The target is mitochondrial glutaredoxin-2 from Mollusca.

Target sequence: MGGQPSVLDKPEASFIKAAVAENCVVVFSKTSCPYCHSTKKLFQDLGVQPQVYELNQRSDGEAIQDVLSEMTGARTVPRVFVNGQCIGGNSDTQSLHKSGKLLQLIQQCSN

Starting nanobody, numbered sequentially rather than by an antibody scheme: QVQLVESGGGLVQAGGSLRLSCAASGFTVEFFYIAWFRRAPGKEREFVAAIEGYRGRTYYTDSVKGRFTISRDHAKNTVSLQMNSLRPEDTAVYYCAREEIPTGGDEPEDYAYWGQGTRVTVSA

This is the structural model for those sequences.
Amino acid sequence: MGGQPSVLDKPEASFIKAAVAENCVVVFSKTSCPYCHSTKKLFQDLGVQPQVYELNQRSDGEAIQDVLSEMTGARTVPRVFVNGQCIGGNSDTQSLHKSGKLLQLIQQCSN
Amino acid sequence: QVQLVESGGGLVQAGGSLRLSCAASGFTVEFFYIAWFRRAPGKEREFVAAIEGYRGRTYYTDSVKGRFTISRDHAKNTVSLQMNSLRPEDTAVYYCAREEIPTGGDEPEDYAYWGQGTRVTVSA
């Protein structure tokens, strides 16, 4: 083999990009994570169904998490995208909600 | 670690063109709201243009609409500002910047990460 391929060249990168392009709200999650539960509940309370990927239930979950770390600068879950933009984790999502900006960003998905 | 580095500034005659580039590291530009600001002598930084995450919608301050184009290159992880029909009032130091949390803001206080800037001088 020549040099090591970039994490961004892996099929997991294409998967993440497609998921983010096709869905207004995407949450990369683990089923046992309390912060992930809080994030999903927040969107449900807003009347929004997130596209959720439970990484601990996927054979490619670790690889997806590695690519998310490279793309966003953080490996932690939840990893949240709204309207094609990374908005961070649970605390970032809660903060945007409290300021009223999360709903505004979600509404931009209809434009 | 997040870094932004501008390049492409210089001296140009009015009516001319320049292309600025902002090289990003520590994140991919595709998923973040990236903006250009400028600071003219004796003035505060003002918003020039922005490109939002994956969808790539673009935004411009009124004084540059139709003359400036923001774009990005995912393979090079860069954001560029093509500046055409330059005027002396476009003379400024140009900065690229990224928000910590994407609010779509047009105030400098909304932005957490800044480049060092690149100087553009437009002579009459």
């Amino acid at each position: 083999m020549g040099g090591q391929p970039s994490v961004l060249d892996k099929p997991e990168a294409s998967f993440i990009k497609a998921a983010v392009a096709e869905n207004c709200v995407v949450v990369f999650s683990k089923t046992s994570c309390p912060y992930c539960h809080s994030t999903k509940k927040l969107f449900q309370d807003l009347g929004v169904q997130p596209q959720v990927y439970e990484l601990n239930q996927r054979s490619d979950g670790e690889a997806i998490q590695d690519v998310l770390s490279e793309m966003t600068g953080a490996r932690t879950v939840p990893r949240v995208f709204v309207n094609g933009q990374c908005i961070g984790g649970n605390s970032d999502t809660q903060s945007l909600h409290k300021s009223g900006k999360l709903l505004q960003l979600i509404q931009q998905c209809s434009n | 670690q997040v870094q932004l580095v501008e390049s492409g500034g210089g001296l140009v005659q009015a009516g001319g063109s320049l292309r600025l580039s902002c090289a990003a590291s520590g994140f991919t530009v595709e998923f973040f709201y990236i903006a250009w600001f400028r600071r003219a002598p004796g003035k505060e930084r003002e918003f020039v243009a922005a490109i939002e995450g994956y969808r790539g919608r673009t935004y411009y301050t009124d004084s540059v609409k139709g003359r400036f184009t923001i774009s990005r290159d995912h393979a090079k992880n860069t954001v560029s500002l093509q500046m055409n029909s330059l005027r002396p009032e476009d003379t400024a130091v140009y900065y690229c910047a990224r928000e910590e949390i994407p609010t779509g803001g047009d105030e400098p206080e909304d932005y957490a990460y800044w480049g060092q800037g690149t100087r553009v001088t437009v002579s009459a």

All structures and binding outcomes here are computed predictions, with no measurements behind them.

The first step pairs the binder mutations T28I in CDR1 and G104L in CDR3. T28 touches target L8 and hydrogen-bonds to the M71 backbone, while G104 has no steady partner. Given both mutations, the binder is predicted to bind better, so this design becomes the reference. I28 keeps the backbone-to-backbone bond with target M71, and L104 reaches target L105. Added hydrophobic contact may explain the gain, though neither mutation can be credited alone.

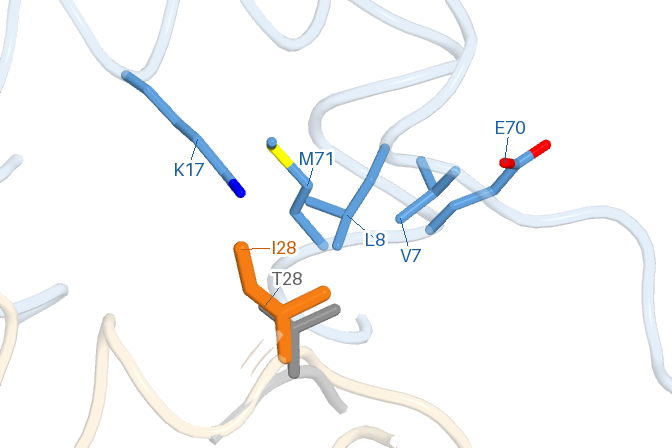
T28I near target L8 and M71, with the old side chain gray, the new one orange and target residues blue. Here and below, any dashes link polar atoms that lie close in one sampled model; the text counts only contacts that most of the models share.

Next comes G53T in CDR2, where glycine only grazes target G84 and Q85. The computed binding outlook is negative. T53 hydrogen-bonds to the target backbone at N83 and G84, but binder Y54 loses its hold on G84. The added side chain seems to displace its neighbor.

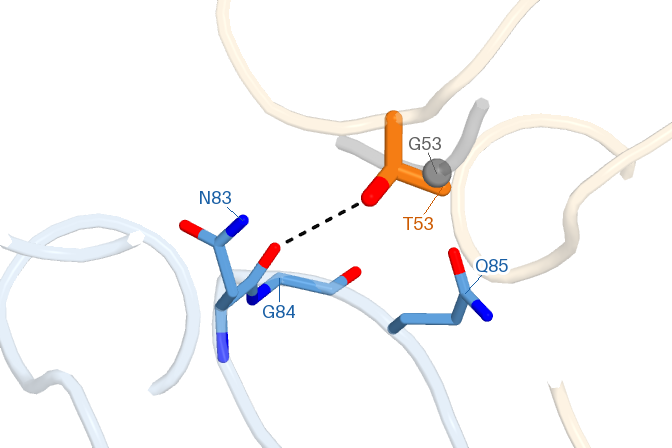
G53T beside target N83, G84 and Q85.

Y54F and R55L change CDR2 together. Y54 rests against target A21 and G84, and R55 hydrogen-bonds to target N83. The predicted change in binding is a large decrease. F54 keeps the tyrosine's contacts, whereas L55 hardly reaches N83. The missing N83 bond may contribute, as may a lost backbone bond between binder G26 and target G73.

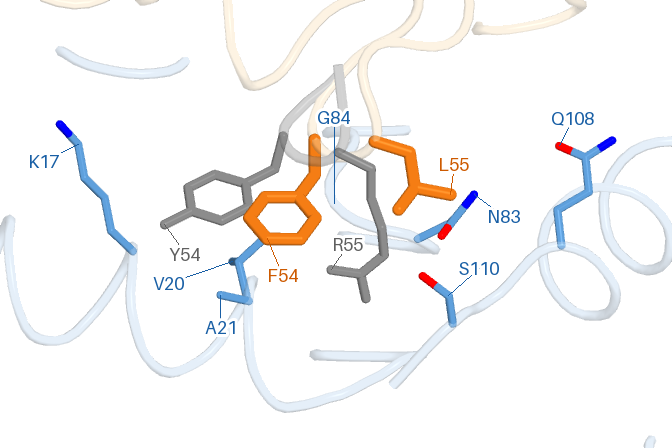
Y54F and R55L with target A21, N83 and G84.

R55L alone replaces that same partner of target N83. It yields a binder expected to grip less firmly than the reference. Leucine again cannot supply the hydrogen bond. The penalty is smaller than the pair's, suggesting that Y54F also costs something in that combination.

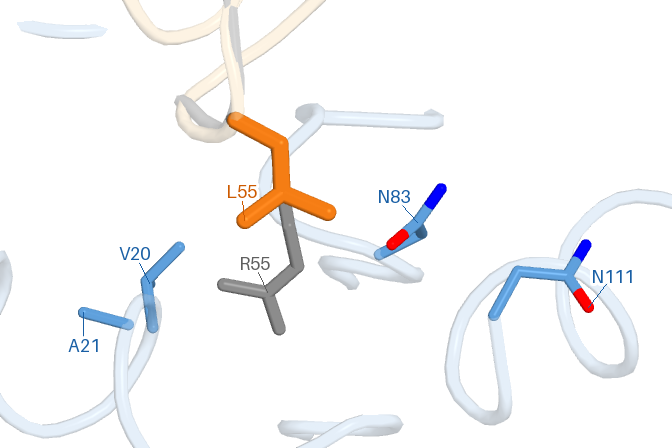
R55L near target N83.

The next step combines I28V, at a contact with target M71, and G53S, at the glycine skimming target G84 and Q85. With these mutations, the binder is predicted to bind worse. V28 holds M71 and touches target L8, while S53 hydrogen-bonds to target N83 and Q85. These added contacts do not explain the decline.

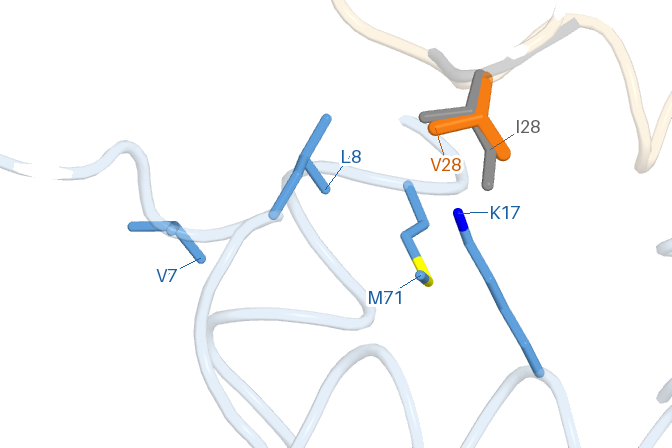
I28V near target L8 and M71.

F27L and I101Q alter CDR1 and CDR3, where F27 lies against target T72 and I101 against the target helix at D92 and L96. The predicted outlook is unfavorable. L27 only brushes T72, and Q101 keeps L96 but exchanges D92 for a hydrogen bond to target S95. Reduced packing at either site could be responsible.

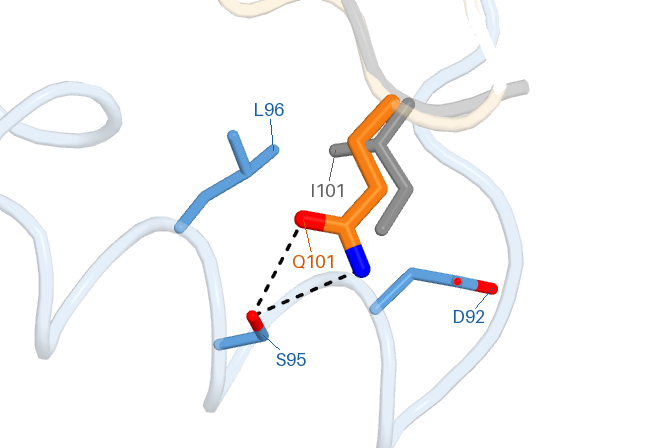
I101Q with target D92, S95 and L96.

G53L puts a leucine where glycine skims target G84 and Q85. Computed binding drops sharply. The model cannot place this variant reliably, so there are no contacts to read. Together with the threonine and serine variants, it suggests that position 53 has little room for a side chain.

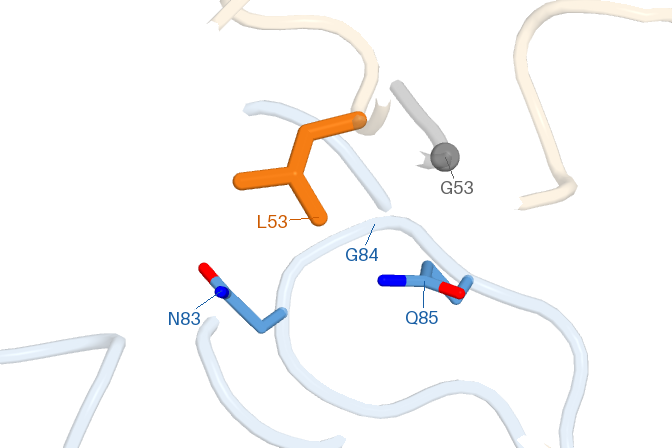
G53L beside target N83, G84 and Q85.

F31W enlarges a CDR1 ring nestled among target I16, V20, M71 and F81. The resulting binder is predicted to grip far less firmly. W31 touches target K17 in place of I16, while binder G26, F27 and P102 all lose contacts. The indole is probably too bulky for this hydrophobic patch and shifts the binder.

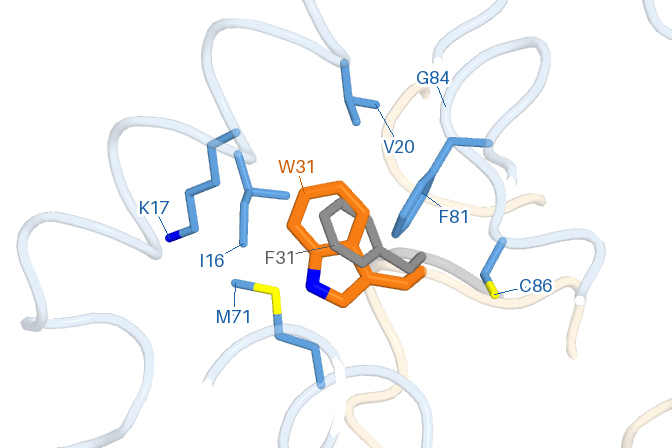
F31W among target I16, K17, V20, M71 and F81.

F31L tries a smaller side chain on the same patch. Given leucine here, the binder is expected to bind worse. L31 retains target M71 and F81 but no longer reaches I16 or V20. Phenylalanine appears to fill the space without crowding it.

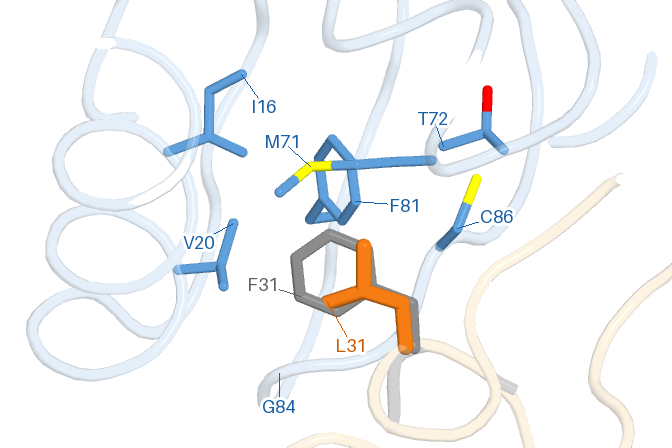
F31L among target I16, V20, M71 and F81.

G26K and P102F arrive together. G26 in CDR1 makes a backbone hydrogen bond with target G73, and P102 in CDR3 sits against target I87 and L96. The modelled outlook for binding is negative. K26 preserves the bond, while F102 contacts target Q85 and L105 instead. Losing proline's compact, rigid ring is a plausible cause, although lysine may share the blame.

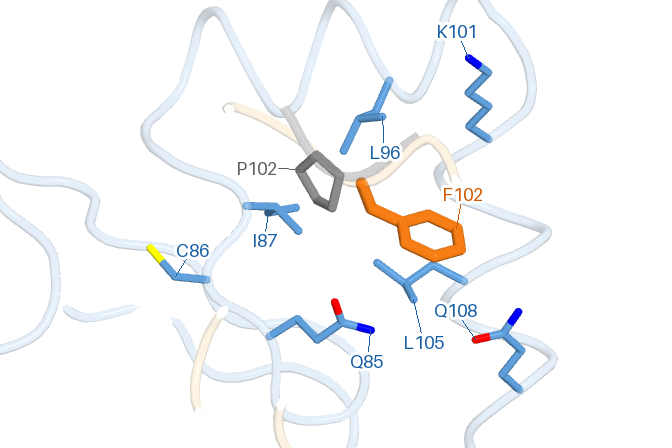
P102F near target Q85, I87, L96 and L105.

R55Y puts an aromatic ring in place of the arginine bonded to target N83. Predicted binding is essentially unchanged, and the reference keeps R55. Y55 leans on target N83 and G84 and hydrogen-bonds to the A21 backbone. Unlike leucine, tyrosine seems to make up for the interaction it removes.

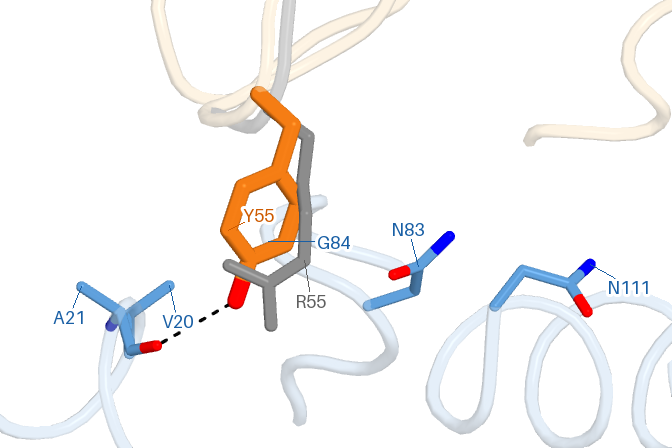
R55Y with target A21, N83 and G84.

F31L now joins Y33N in CDR1. F31 occupies the patch around target V20 and F81, while Y33 just skirts target Q85. The pair yields a much weaker modelled grip than the reference. L31 again loses target I16 and V20. N33 hydrogen-bonds to Q85, but binder E30 loses its salt bridge to target K17, and binder Y54 its backbone bond to target G84. These losses may explain why the pair fares worse than F31L alone.

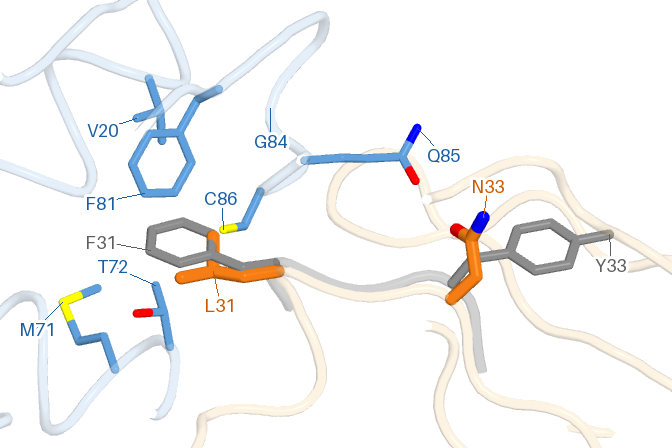
F31L and Y33N near target M71, F81 and Q85.

I28Q places a polar side chain where isoleucine meets target M71. With this mutation, binding is predicted to weaken. Q28 touches target L8 and M71, but binder F31 slips off target I16 and binder Y54 loses its bond to target G84. Glutamine may suit this nonpolar spot poorly and disturb how the loops sit.

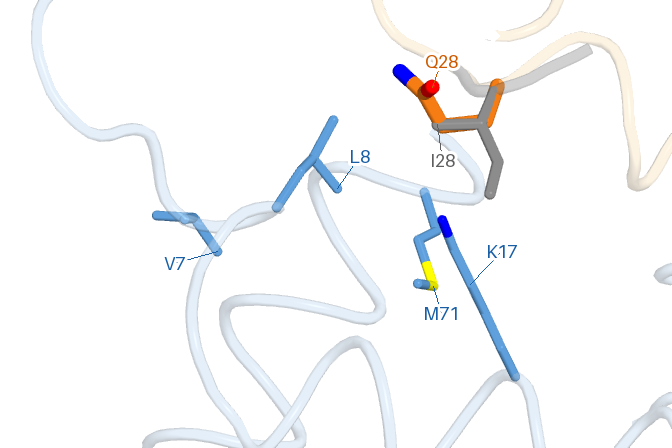
I28Q near target L8 and M71.

F32M replaces the CDR1 ring that lies against target T72 and C86. The computed outlook is strongly negative. No dependable bound arrangement emerges, so the reason is uncertain, but flexible methionine may lack the support that a flat, rigid ring provides.

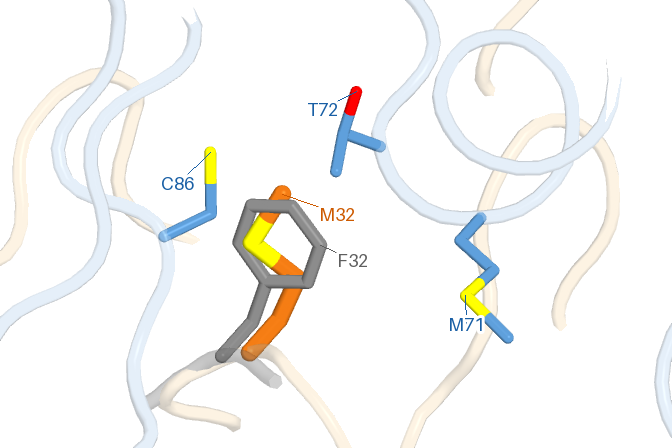
F32M with target M71, T72 and C86.

G26T and F27W change the binder's contacts with target G73 and T72, respectively. The expected change in binding is a steep decrease. W27 keeps T72 and adds a backbone bond to target E70, but the backbone bonds to target G73 and, from binder Y54, to G84 disappear. The combined bulk may reposition CDR1.

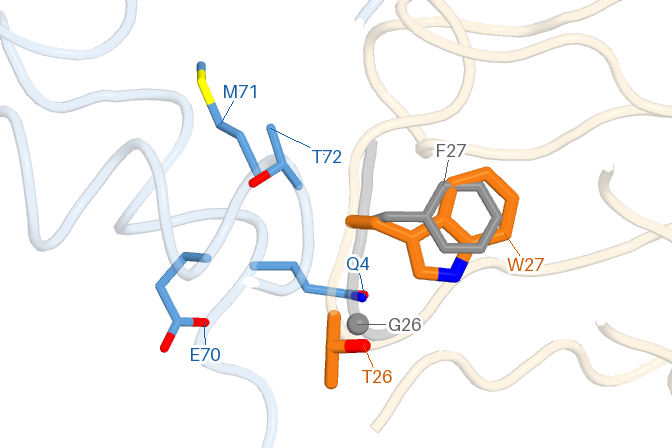
G26T and F27W near target E70, M71 and T72.

Y54I puts a branched aliphatic side chain where tyrosine meets target A21 and G84. This yields a binder predicted to grip more firmly, and it becomes the reference. I54 keeps those contacts, including the G84 backbone bond, and adds target K17 and V20. Isoleucine probably fits more snugly against this face of the helix.

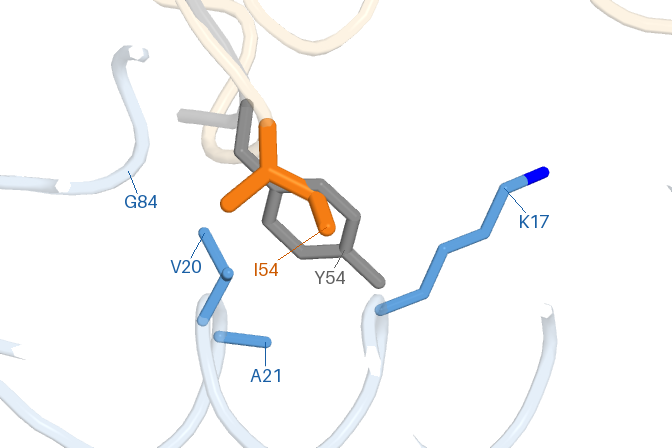
Y54I against target K17, V20, A21 and G84.

E99Q removes a negative charge from a CDR3 residue with no lasting target contact. Given this mutation, the binder is expected to bind better, so this design becomes the reference. Q99 has no steady partner either. Elsewhere, binder R57 gains hydrogen bonds to the target backbone at Q108 and N111, while binder G26 and F27 release target G73 and T72. The benefit is presumably indirect, through charge or loop shape.

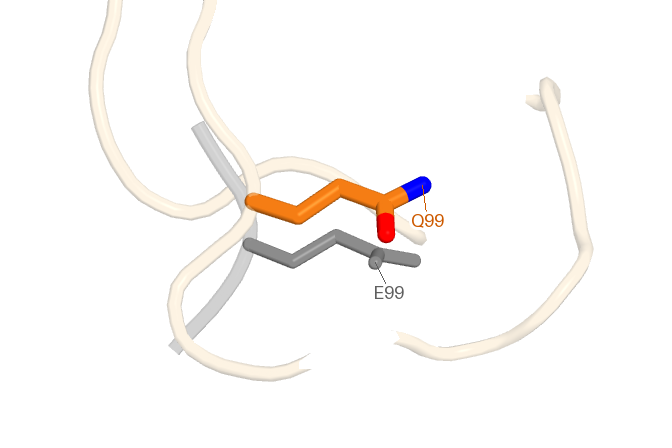
E99Q, with no target residue close enough to be drawn.

P102H replaces a proline that now rests on target Q85, I87 and L105. The predicted outlook is very unfavorable. H102 merely grazes target L96, and binder I101, T103 and L104 lose contacts with target L96 or K101. As the phenylalanine variant also suggests, proline may hold CDR3 in a shape that fits.

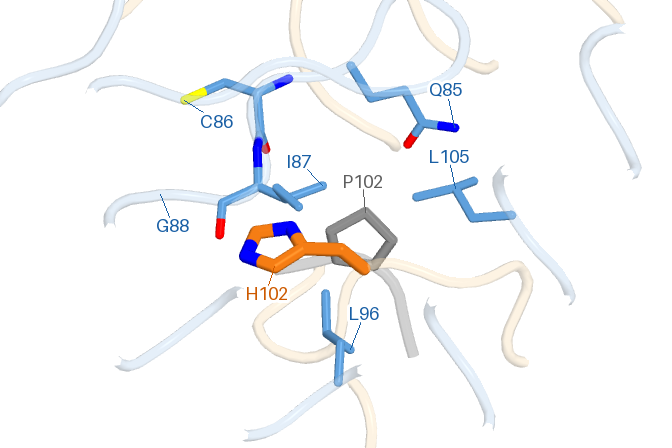
P102H near target Q85, I87, L96 and L105.

I54D introduces a charge where isoleucine touches target K17, V20, A21 and G84. Computed binding falls steeply, and the reference stands. D54 touches only G84, without the backbone bond, and binder R57 loses its hydrogen bonds to the target. Even with K17 nearby, a carboxylate seems ill suited to this largely nonpolar surface.

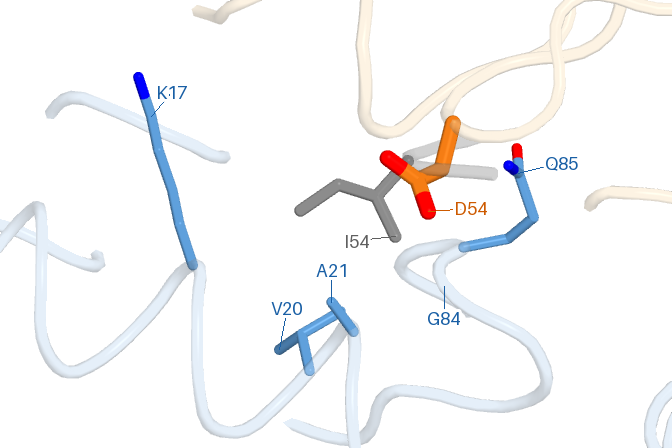
I54D near target K17, V20, A21 and G84.

The best design carries T28I, Y54I, E99Q and G104L. It is predicted to bind far better than the starting nanobody, and its interface is modelled with confidence.

Final sequence: QVQLVESGGGLVQAGGSLRLSCAASGFIVEFFYIAWFRRAPGKEREFVAAIEGIRGRTYYTDSVKGRFTISRDHAKNTVSLQMNSLRPEDTAVYYCARQEIPTLGDEPEDYAYWGQGTRVTVSA

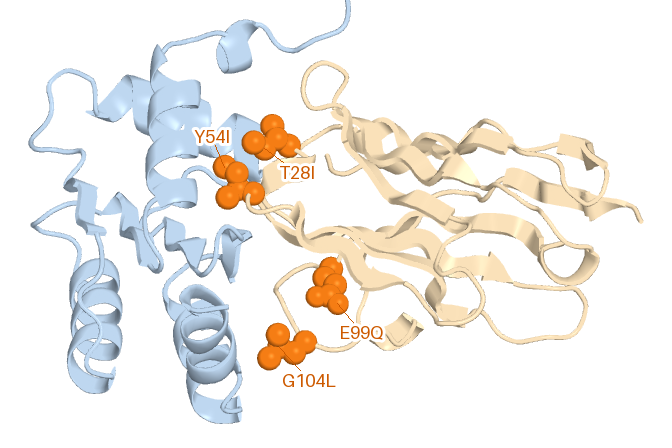
The final complex, with the target pale blue, the binder pale orange and the mutated side chains as orange spheres.

For this target, the predictions favor well-fitted hydrophobic side chains supported by backbone hydrogen bonds to target M71, G84 and C86. In CDR1, that means isoleucine at 28 against target L8 and M71, phenylalanine at 31 among target I16, V20, M71 and F81, and phenylalanine at 32 against target T72 and C86. Binder E30 adds a salt bridge to target K17.

In CDR2, they favor glycine at 53, isoleucine at 54 and a side chain able to hydrogen-bond, arginine or tyrosine, at 55, with R57 reaching the target's C-terminal backbone. In CDR3, they favor neutral glutamine over glutamate at 99 and proline at 102, with nonpolar I101 and L104 lying along the target's helices, although neither of those two is tested alone.

The predictions argue against adding bulk at binder position 53, resizing the ring at 31, replacing F32 with methionine or P102 with a large ring, and placing glutamine at 28 or aspartate at 54. They also suggest that a new hydrogen bond seldom pays for disturbing the packing and backbone bonds already in place.